# Designing a nanobody against the toxin RelE

The starting design was a nanobody modelled against the addiction module toxin RelE, with all three of its complementarity-determining regions (CDRs) facing the target. All structures and binding outcomes described here were computed, and none was measured.

Target sequence: MRVISKKKLKDFWRVHPDAEQQLRAWYTKTKYAQWTTPTDVKADYRNASFIANNRVIFNIKGNNYRLVAAINYSFSVVYIRFVGTHKEYDQIDVSTV

Starting nanobody: QVQLQESGGGLVQAGGSLRLSCAASGSIARILNEGWYRQAPGKQRELLASINDNGRTKYADSVKDRFTISRDNAKNTVYLQINSLKPEDTAVYYCNSLVITPDDLLDDYWGQGTQVTVSS

Computed backbone of the complex, before any changes:
């Protein structure tokens, strides 16, 4: 998948250094993934949550952090919409972030 | 709102060529990808060719030697050159663009389609 963009991850782990290792792992795995359906994503990330508008919620470092991405499967694009703590995630509208 | 308009379809004899155009207009911050699809009667819509904003192209195996995708960034227009046309190429041809809107949202948009008819 083409991930847009790594900068959002870098800006986050600059403030939350304990997220860096797992966010780098997520980025690398996603960059080389060939997801064509939500089932392919679920095979790689069993705990991923799927919501409207092709948005997927990933858990990072257990329940500490959330990553929200909009995925276009036809063009193999993953657009990072949000990365934050569980508390920050509870304050957003995932469908519009 | 984004609008896509296909043109350049029509009736052509087998072995002929057409150049299809897809012009994009409206509220666009960035075009990430553009693709050409076709749908023949009774068949599923199939991806033929795509181009990303870095200029990387991909082609379906069925068309890779006959079809060429290109883009004119100044006109916000993507082209599909379709050569050595066969009766089995008869279909409605659609463009699709993956766009980042000014509101920083990821959306894709479809054109209305253009008919290509290849006579023997």

Residues are numbered sequentially along each chain, without an antibody numbering scheme. The binder's N33, S50, N96 and L98 gathered around F75, on a target loop. From CDR3, L98, I100 and L106 lay against target strands bearing A70, N72, V77 and Y79. Binder residues D53 and D104 formed salt bridges with the target's R2 and R81, respectively.

## Trial 1: L106→M

The mutation L106→M, in CDR3, was predicted to stabilize the complex. Leucine had rested against the target's A70 and Y79; methionine kept those contacts and also reached I71 and V77. Its longer, unbranched side chain may have fitted this largely hydrophobic surface more closely. The variant became the working design.

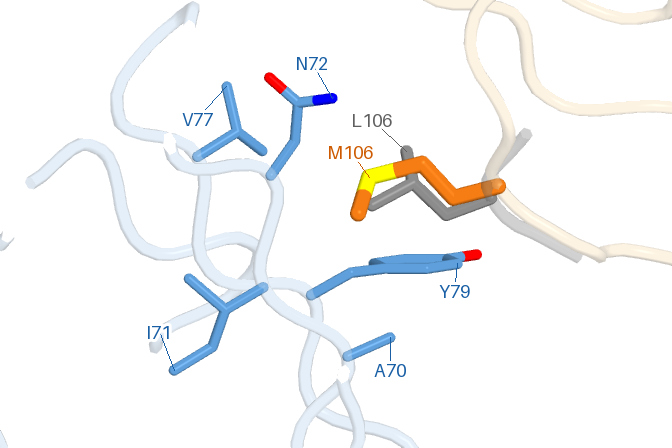
L106→M beside target residues A70, I71, N72, V77 and Y79, with the old side chain in gray, the new one in orange and the target's residues in blue. Here and below, any dashes link polar atoms that lie close in one sampled model; only those that persist from model to model count as bonds in the text.

## Trial 2: N33→K and E34→A

With N33→K and E34→A in CDR1, the binder was predicted to fall far short of the working design. N33 had lain against the target's F75, which E34 only grazed. The variant could not be placed reliably on the target. A long, charged lysine may be a poor fit here, but its effect could not be separated from the alanine's. Neither mutation was kept.

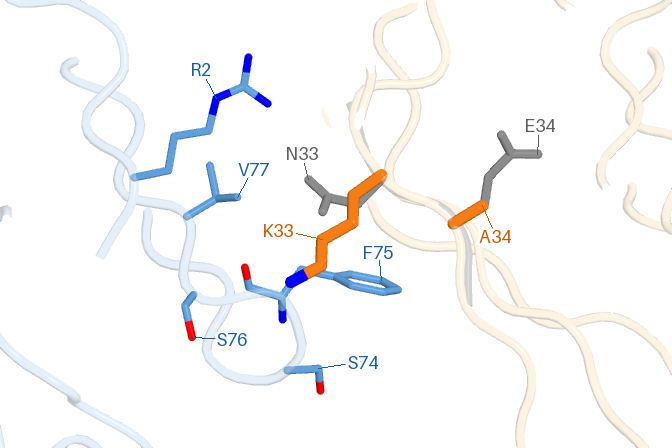
N33→K and E34→A laid onto the earlier design's pose, near target residues R2, F75 and V77.

## Trial 3: R30→D and N33→V

Against the working design, the CDR1 variant carrying R30→D and N33→V was expected to bind far more weakly. The binder's R30 had been close to the target's R2, so aspartate could in principle have turned repulsion into attraction. Valine, meanwhile, replaced the amide beside F75 with a branched hydrocarbon. No dependable pose emerged to show what either did, and both were discarded.

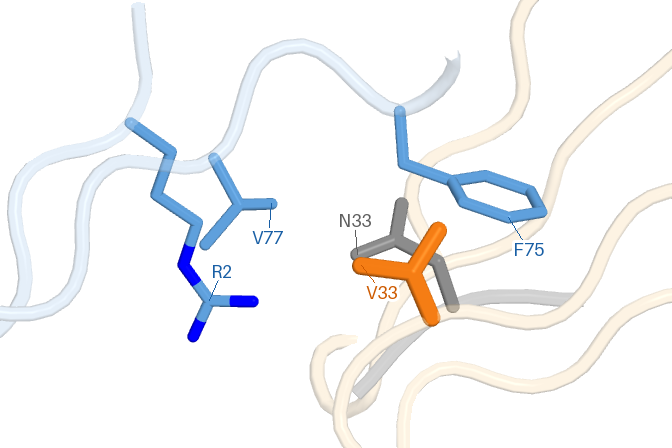
N33→V with target residues R2, F75 and V77.

## Trial 4: E34→Q and D108→S

For predicted binding, E34→Q in CDR1 and D108→S in CDR3 were together beneficial. Before and after, position 34 only brushed the target's F75 and position 108 its N72, so the contacts did not explain the gain. Each mutation removed a negative charge while keeping a polar group, which may have lowered the cost of partial burial. Both entered the working design.

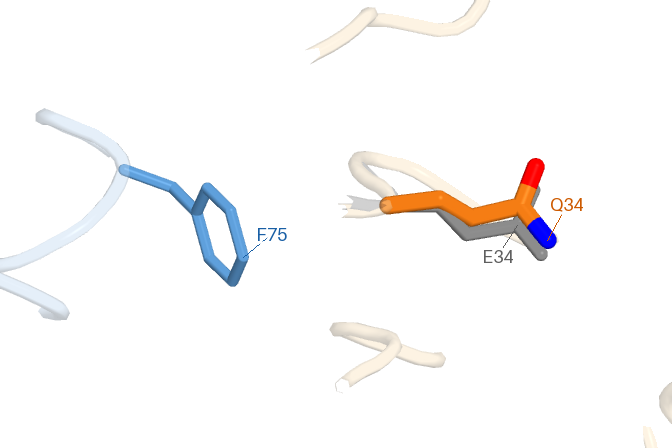
E34→Q beside target residue F75.

## Trial 5: I100→V

The CDR3 mutation I100→V left the predicted stability of the complex about unchanged. Valine, one carbon smaller, met the target's Y79 as isoleucine had, suggesting that the extra carbon contributed little. The working design retained I100.

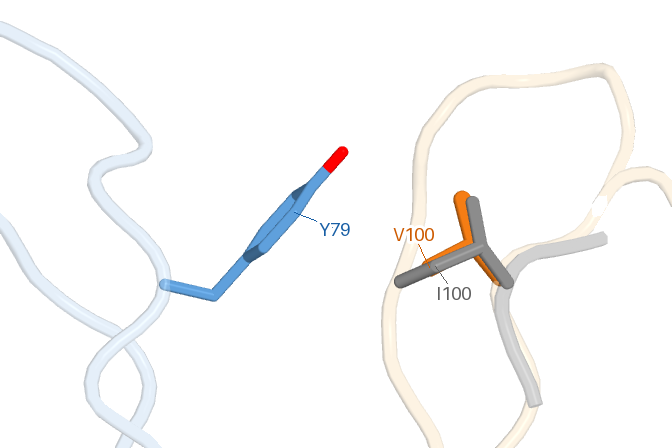
I100→V beside target residue Y79.

## Trial 6: D53→N and I100→F

With D53→N in CDR2 and I100→F in CDR3, the binder appeared in the model to do far worse than the working design. Asparagine lacks the charge that D53 had paired with the target's R2, and phenylalanine needs more room than isoleucine had occupied beside Y79. Either could explain the absence of a credible pose. The pair was dropped.

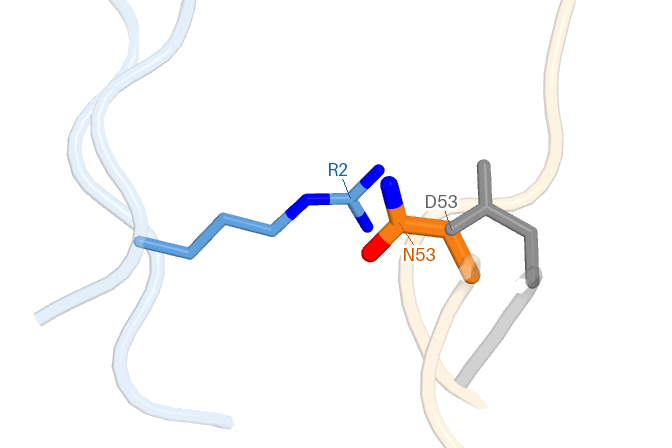
D53→N laid onto the earlier design's pose, beside target residue R2.

## Trial 7: N33→T and L98→I

The variant combining N33→T in CDR1 with L98→I in CDR3 was predicted to bind much more weakly than the working design. Threonine still touched the target's F75. Isoleucine kept leucine's contacts with N72 and F75 but lost V77, perhaps because it branches nearer the backbone.

Elsewhere, the binder's Y37 came against F75, and its L32 gave up contact with the target's I4 while gaining a backbone hydrogen bond to R2. The interface had apparently shifted, and neither mutation was kept.

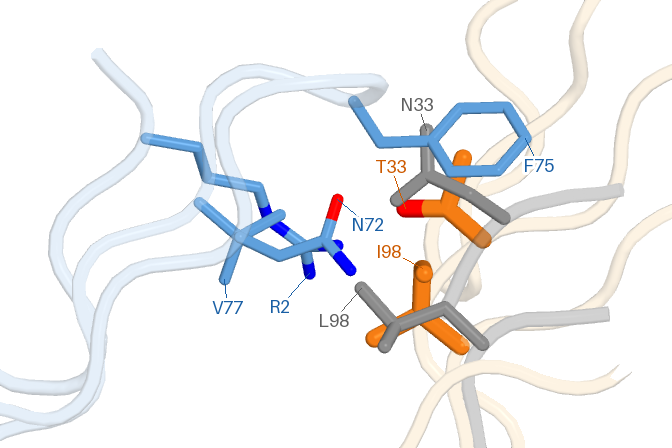
L98→I and N33→T with target residues R2, N72, F75 and V77.

## Trial 8: G35→V and D104→G

As far as computed binding went, G35→V in CDR1 and D104→G in CDR3 were jointly detrimental. Valine pressed against the target's F75, which glycine had scarcely reached, but the binder's S50 lost its own contact with that ring. G104 preserved the backbone hydrogen bond to the target's R81 while losing aspartate's salt bridge to R81 and hydrogen bond to Y79. These losses probably outweighed the added packing, and the variant was set aside.

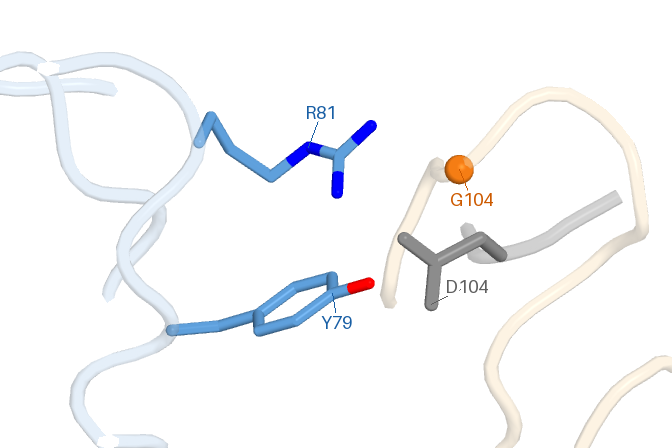
D104→G beside target residues Y79 and R81.

## Trial 9: L98→F and I100→L

The CDR3 mutations L98→F and I100→L were predicted to destabilize the complex severely. L98 had fitted among the target's N72, F75 and V77, and I100 against Y79. Both replacements were hydrophobic, yet the variant found no well-defined pose. A larger ring at 98 or different branching at 100 may have spoiled the fit. Neither was carried forward.

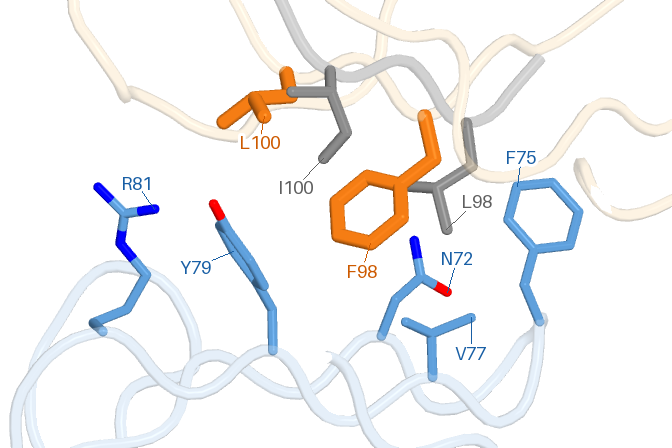
L98→F and I100→L with target residues N72, F75, V77, Y79 and R81.

## Trial 10: A29→G and M106→L

With A29→G in CDR1 and M106→L in CDR3, the binder was expected roughly to match the working design. Position 29 made no consistent target contact as either residue. In this comparison, methionine and leucine both touched the target's A70, V77 and Y79. The advantage of methionine in trial 1 may therefore have depended on context, or glycine may have offset its loss. The working design stayed as it was.

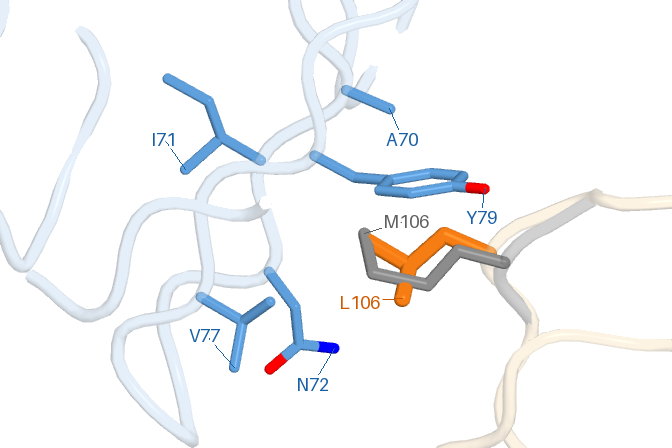
M106→L with target residues A70, I71, N72, V77 and Y79.

## Trial 11: N33→L

Relative to the working design, the N33→L variant was a far weaker binder in the prediction. The CDR1 asparagine had rested on the target's F75, whereas the leucine variant had no trustworthy pose. The two residues are similar in size, and leucine usually suits an aromatic neighbor, so this single mutation suggested a need for the flat, polar amide. N33 was retained.

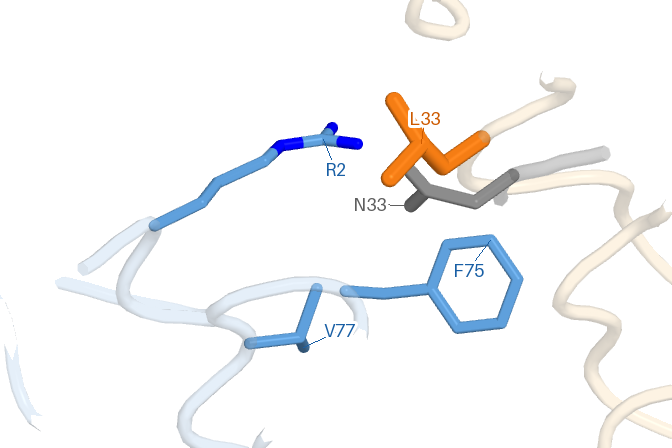
N33→L with target residues R2, F75 and V77.

## Trial 12: N33→M

For modelled binding, N33→M was strongly detrimental. Methionine maintained contact with the target's F75, and the binder's L32 gained a backbone hydrogen bond to R2, so the contacts alone did not account for the decline. Asparagine may help hold CDR1 in a favorable shape that merely touching F75 cannot reproduce. The mutation was discarded.

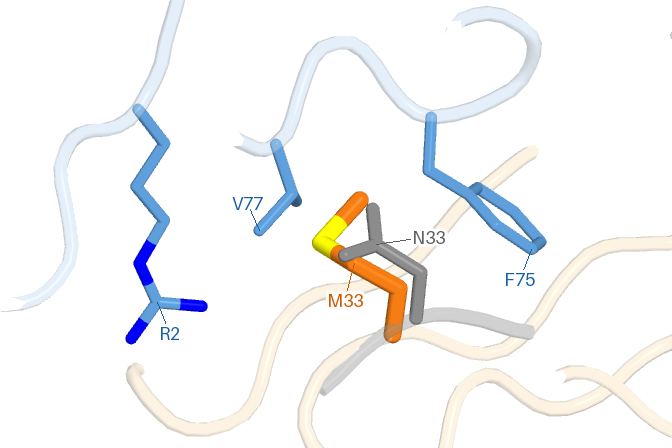
N33→M with target residues R2, F75 and V77.

## Trial 13: N54→D and M106→L

Together, N54→D in CDR2 and M106→L in CDR3 were computed to destabilize the complex. Despite its negative charge, D54 remained as marginal to the target's R2 as asparagine had been. Leucine kept A70 and Y79 but this time lost V77. Reduced packing may have contributed, although the same reversion had been tolerated in trial 10, and the aspartate may also have carried a cost. Neither was adopted.

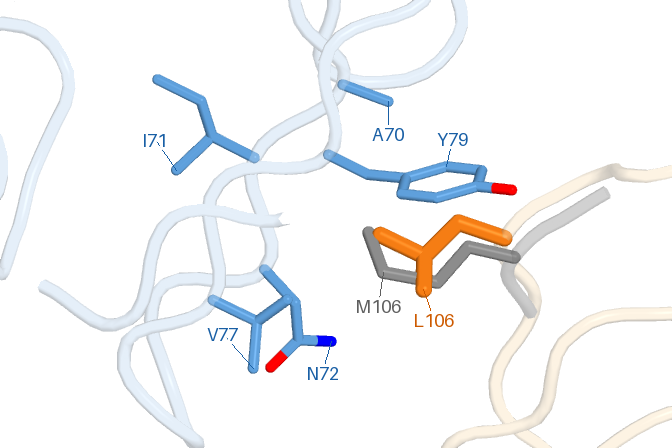
M106→L with target residues A70, I71, N72, V77 and Y79.

## Trial 14: D53→L and K58→R

With D53→L and K58→R in CDR2, the binder was predicted to underperform the working design by a wide margin, and its position on the target became uncertain. K58 had only skimmed the target's S76, and arginine conserved its charge. Leucine, however, could not replace the salt bridge from D53 to the target's R2. That loss, shared with trial 6, was the likelier cause. Both mutations were dropped.

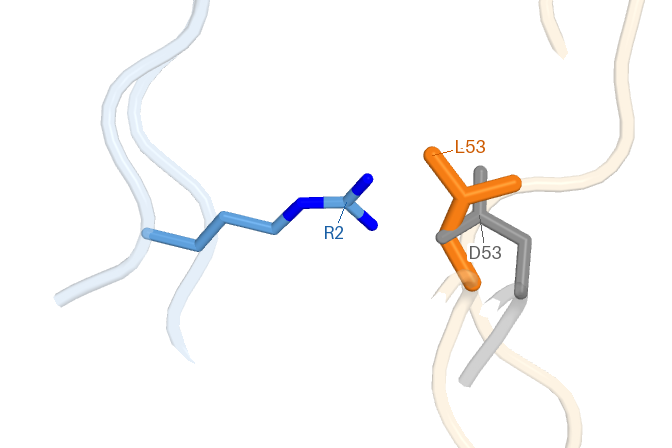
D53→L laid onto the earlier design's pose, beside target residue R2.

## Trial 15: S50→K and L98→Y

The variant with S50→K in CDR2 and L98→Y in CDR3 was expected to bind far less tightly than the working design. Both original residues had bordered the target's F75, and both replacements were larger, with lysine also adding charge. Crowding was a plausible cause, though no reliable pose was available to confirm it. The pair was not kept.

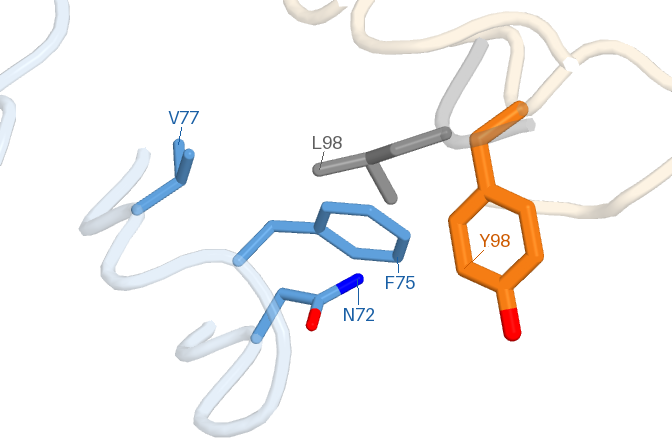
L98→Y with target residues N72, F75 and V77.

## Trial 16: N33→L and S108→T

In the calculation, N33→L in CDR1 with S108→T in CDR3 was highly detrimental to binding and gave no settled pose. Threonine added only a methyl group at the fringe of the target's N72. Replacing the asparagine beside F75 with leucine had caused a similar decline alone in trial 11 and was probably sufficient here. The working design was unchanged.

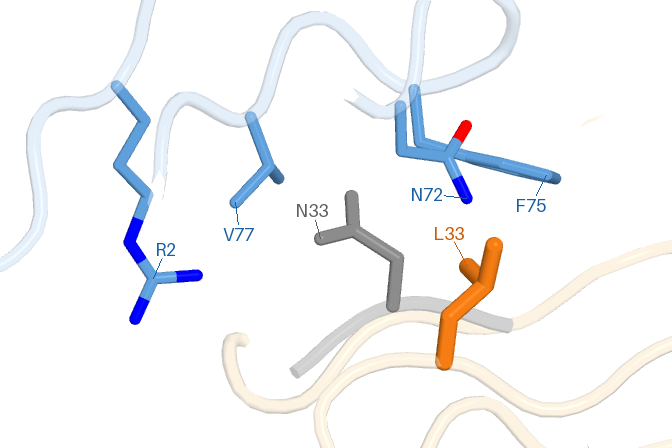
N33→L with target residues R2, N72, F75 and V77.

## Trial 17: N33→S and D104→L

The combination of N33→S in CDR1 and D104→L in CDR3 was predicted to destabilize the complex greatly. Serine still met the target's F75, and the binder's L32 again gained a backbone hydrogen bond to R2. L104 made backbone hydrogen bonds with the target's Y79 and R81, but lacked the carboxylate for the salt bridge to R81. Losing the amide, the charge or both could explain the result. Neither mutation was retained.

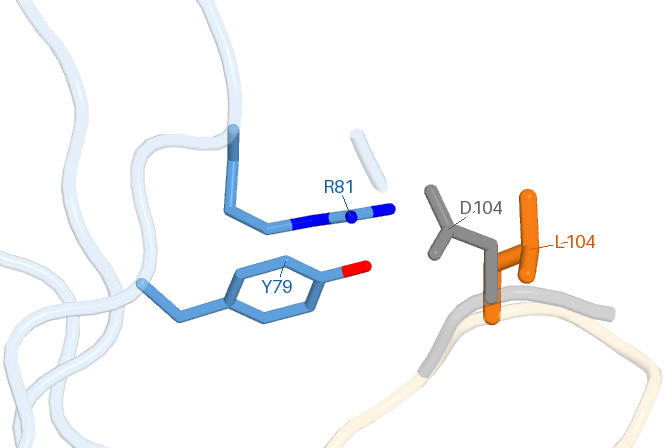
D104→L beside target residues Y79 and R81.

## Trial 18: Q34→Y and L98→I

With Q34→Y in CDR1 and L98→I in CDR3, the binder's predicted performance fell far below that of the working design. Tyrosine added bulk where glutamine had hardly touched the target's F75, and isoleucine reshaped the residue spanning N72, F75 and V77. Without a convincing pose, their effects could not be traced. Both were discarded.

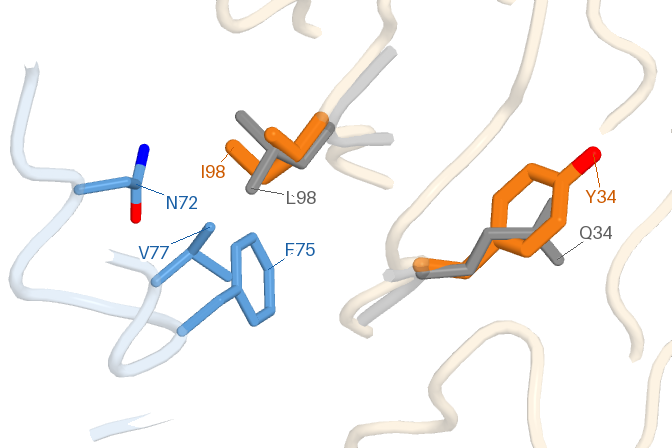
L98→I and Q34→Y with target residues N72, F75 and V77.

## Trial 19: L105→Q and D107→V

Compared with the working design, the CDR3 variant carrying L105→Q and D107→V was predicted to bind more tightly. Leucine had made only glancing contact with the target's R55 and R81. Glutamine formed hydrogen bonds to R55 and the backbone of T96, its amide apparently suiting this polar edge. Position 107 had no lasting target contact before or after. The new bonds were the most visible explanation, although removing the charge at 107 may also have helped. Both mutations entered the working design.

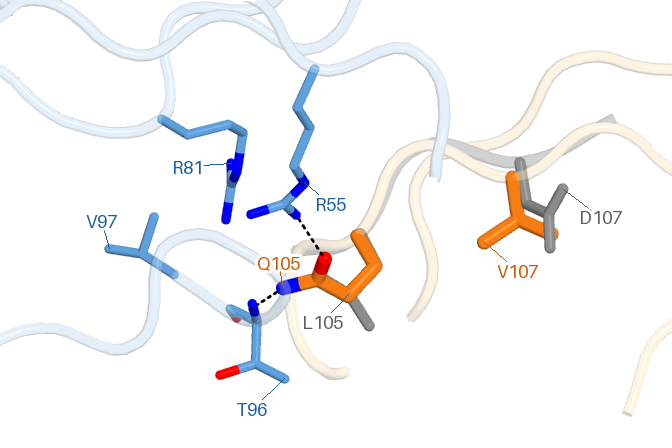
L105→Q and D107→V with target residues R55, R81, T96 and V97.

## The final design

The best design overall came from trial 19. It carried E34→Q, L105→Q, L106→M, D107→V and D108→S, had a confidently modelled interface, and was predicted to bind far better than the starting nanobody.

Final nanobody: QVQLQESGGGLVQAGGSLRLSCAASGSIARILNQGWYRQAPGKQRELLASINDNGRTKYADSVKDRFTISRDNAKNTVYLQINSLKPEDTAVYYCNSLVITPDDQMVSYWGQGTQVTVSS

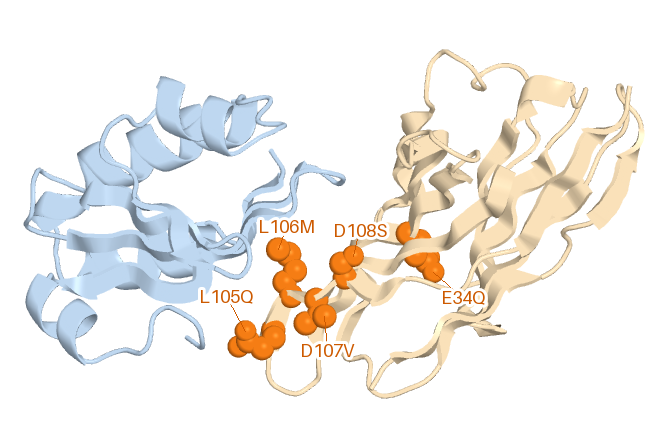
The final complex, with the target in pale blue, the binder in pale orange and the side chains that differ from the start as orange spheres.

## What this target wants from a binder

Around the target's F75, the predictions favored keeping the binder's N33, S50, N96 and L98. The evidence was firmest for asparagine at 33: every variant replacing it fared far worse, including two single mutations. Leucine was preferred at 98, though it was only replaced alongside other mutations, and N96 was never varied.

Along the target strands bearing A70, V77 and Y79, the predictions favored aliphatic side chains: isoleucine or valine at binder position 100, and methionine at 106, with leucine sometimes comparable.

At the polar edges, they favored aspartates at binder positions 53 and 104, facing the target's R2 and R81, and glutamine at 105, reaching R55 and T96. Uncharged residues at 34, 107 and 108 also accompanied gains. All of these preferences came from paired mutations and remain inferences.

The changes to avoid, on these predictions, are replacing N33, removing either salt bridge, and introducing bulky side chains around the target's F75.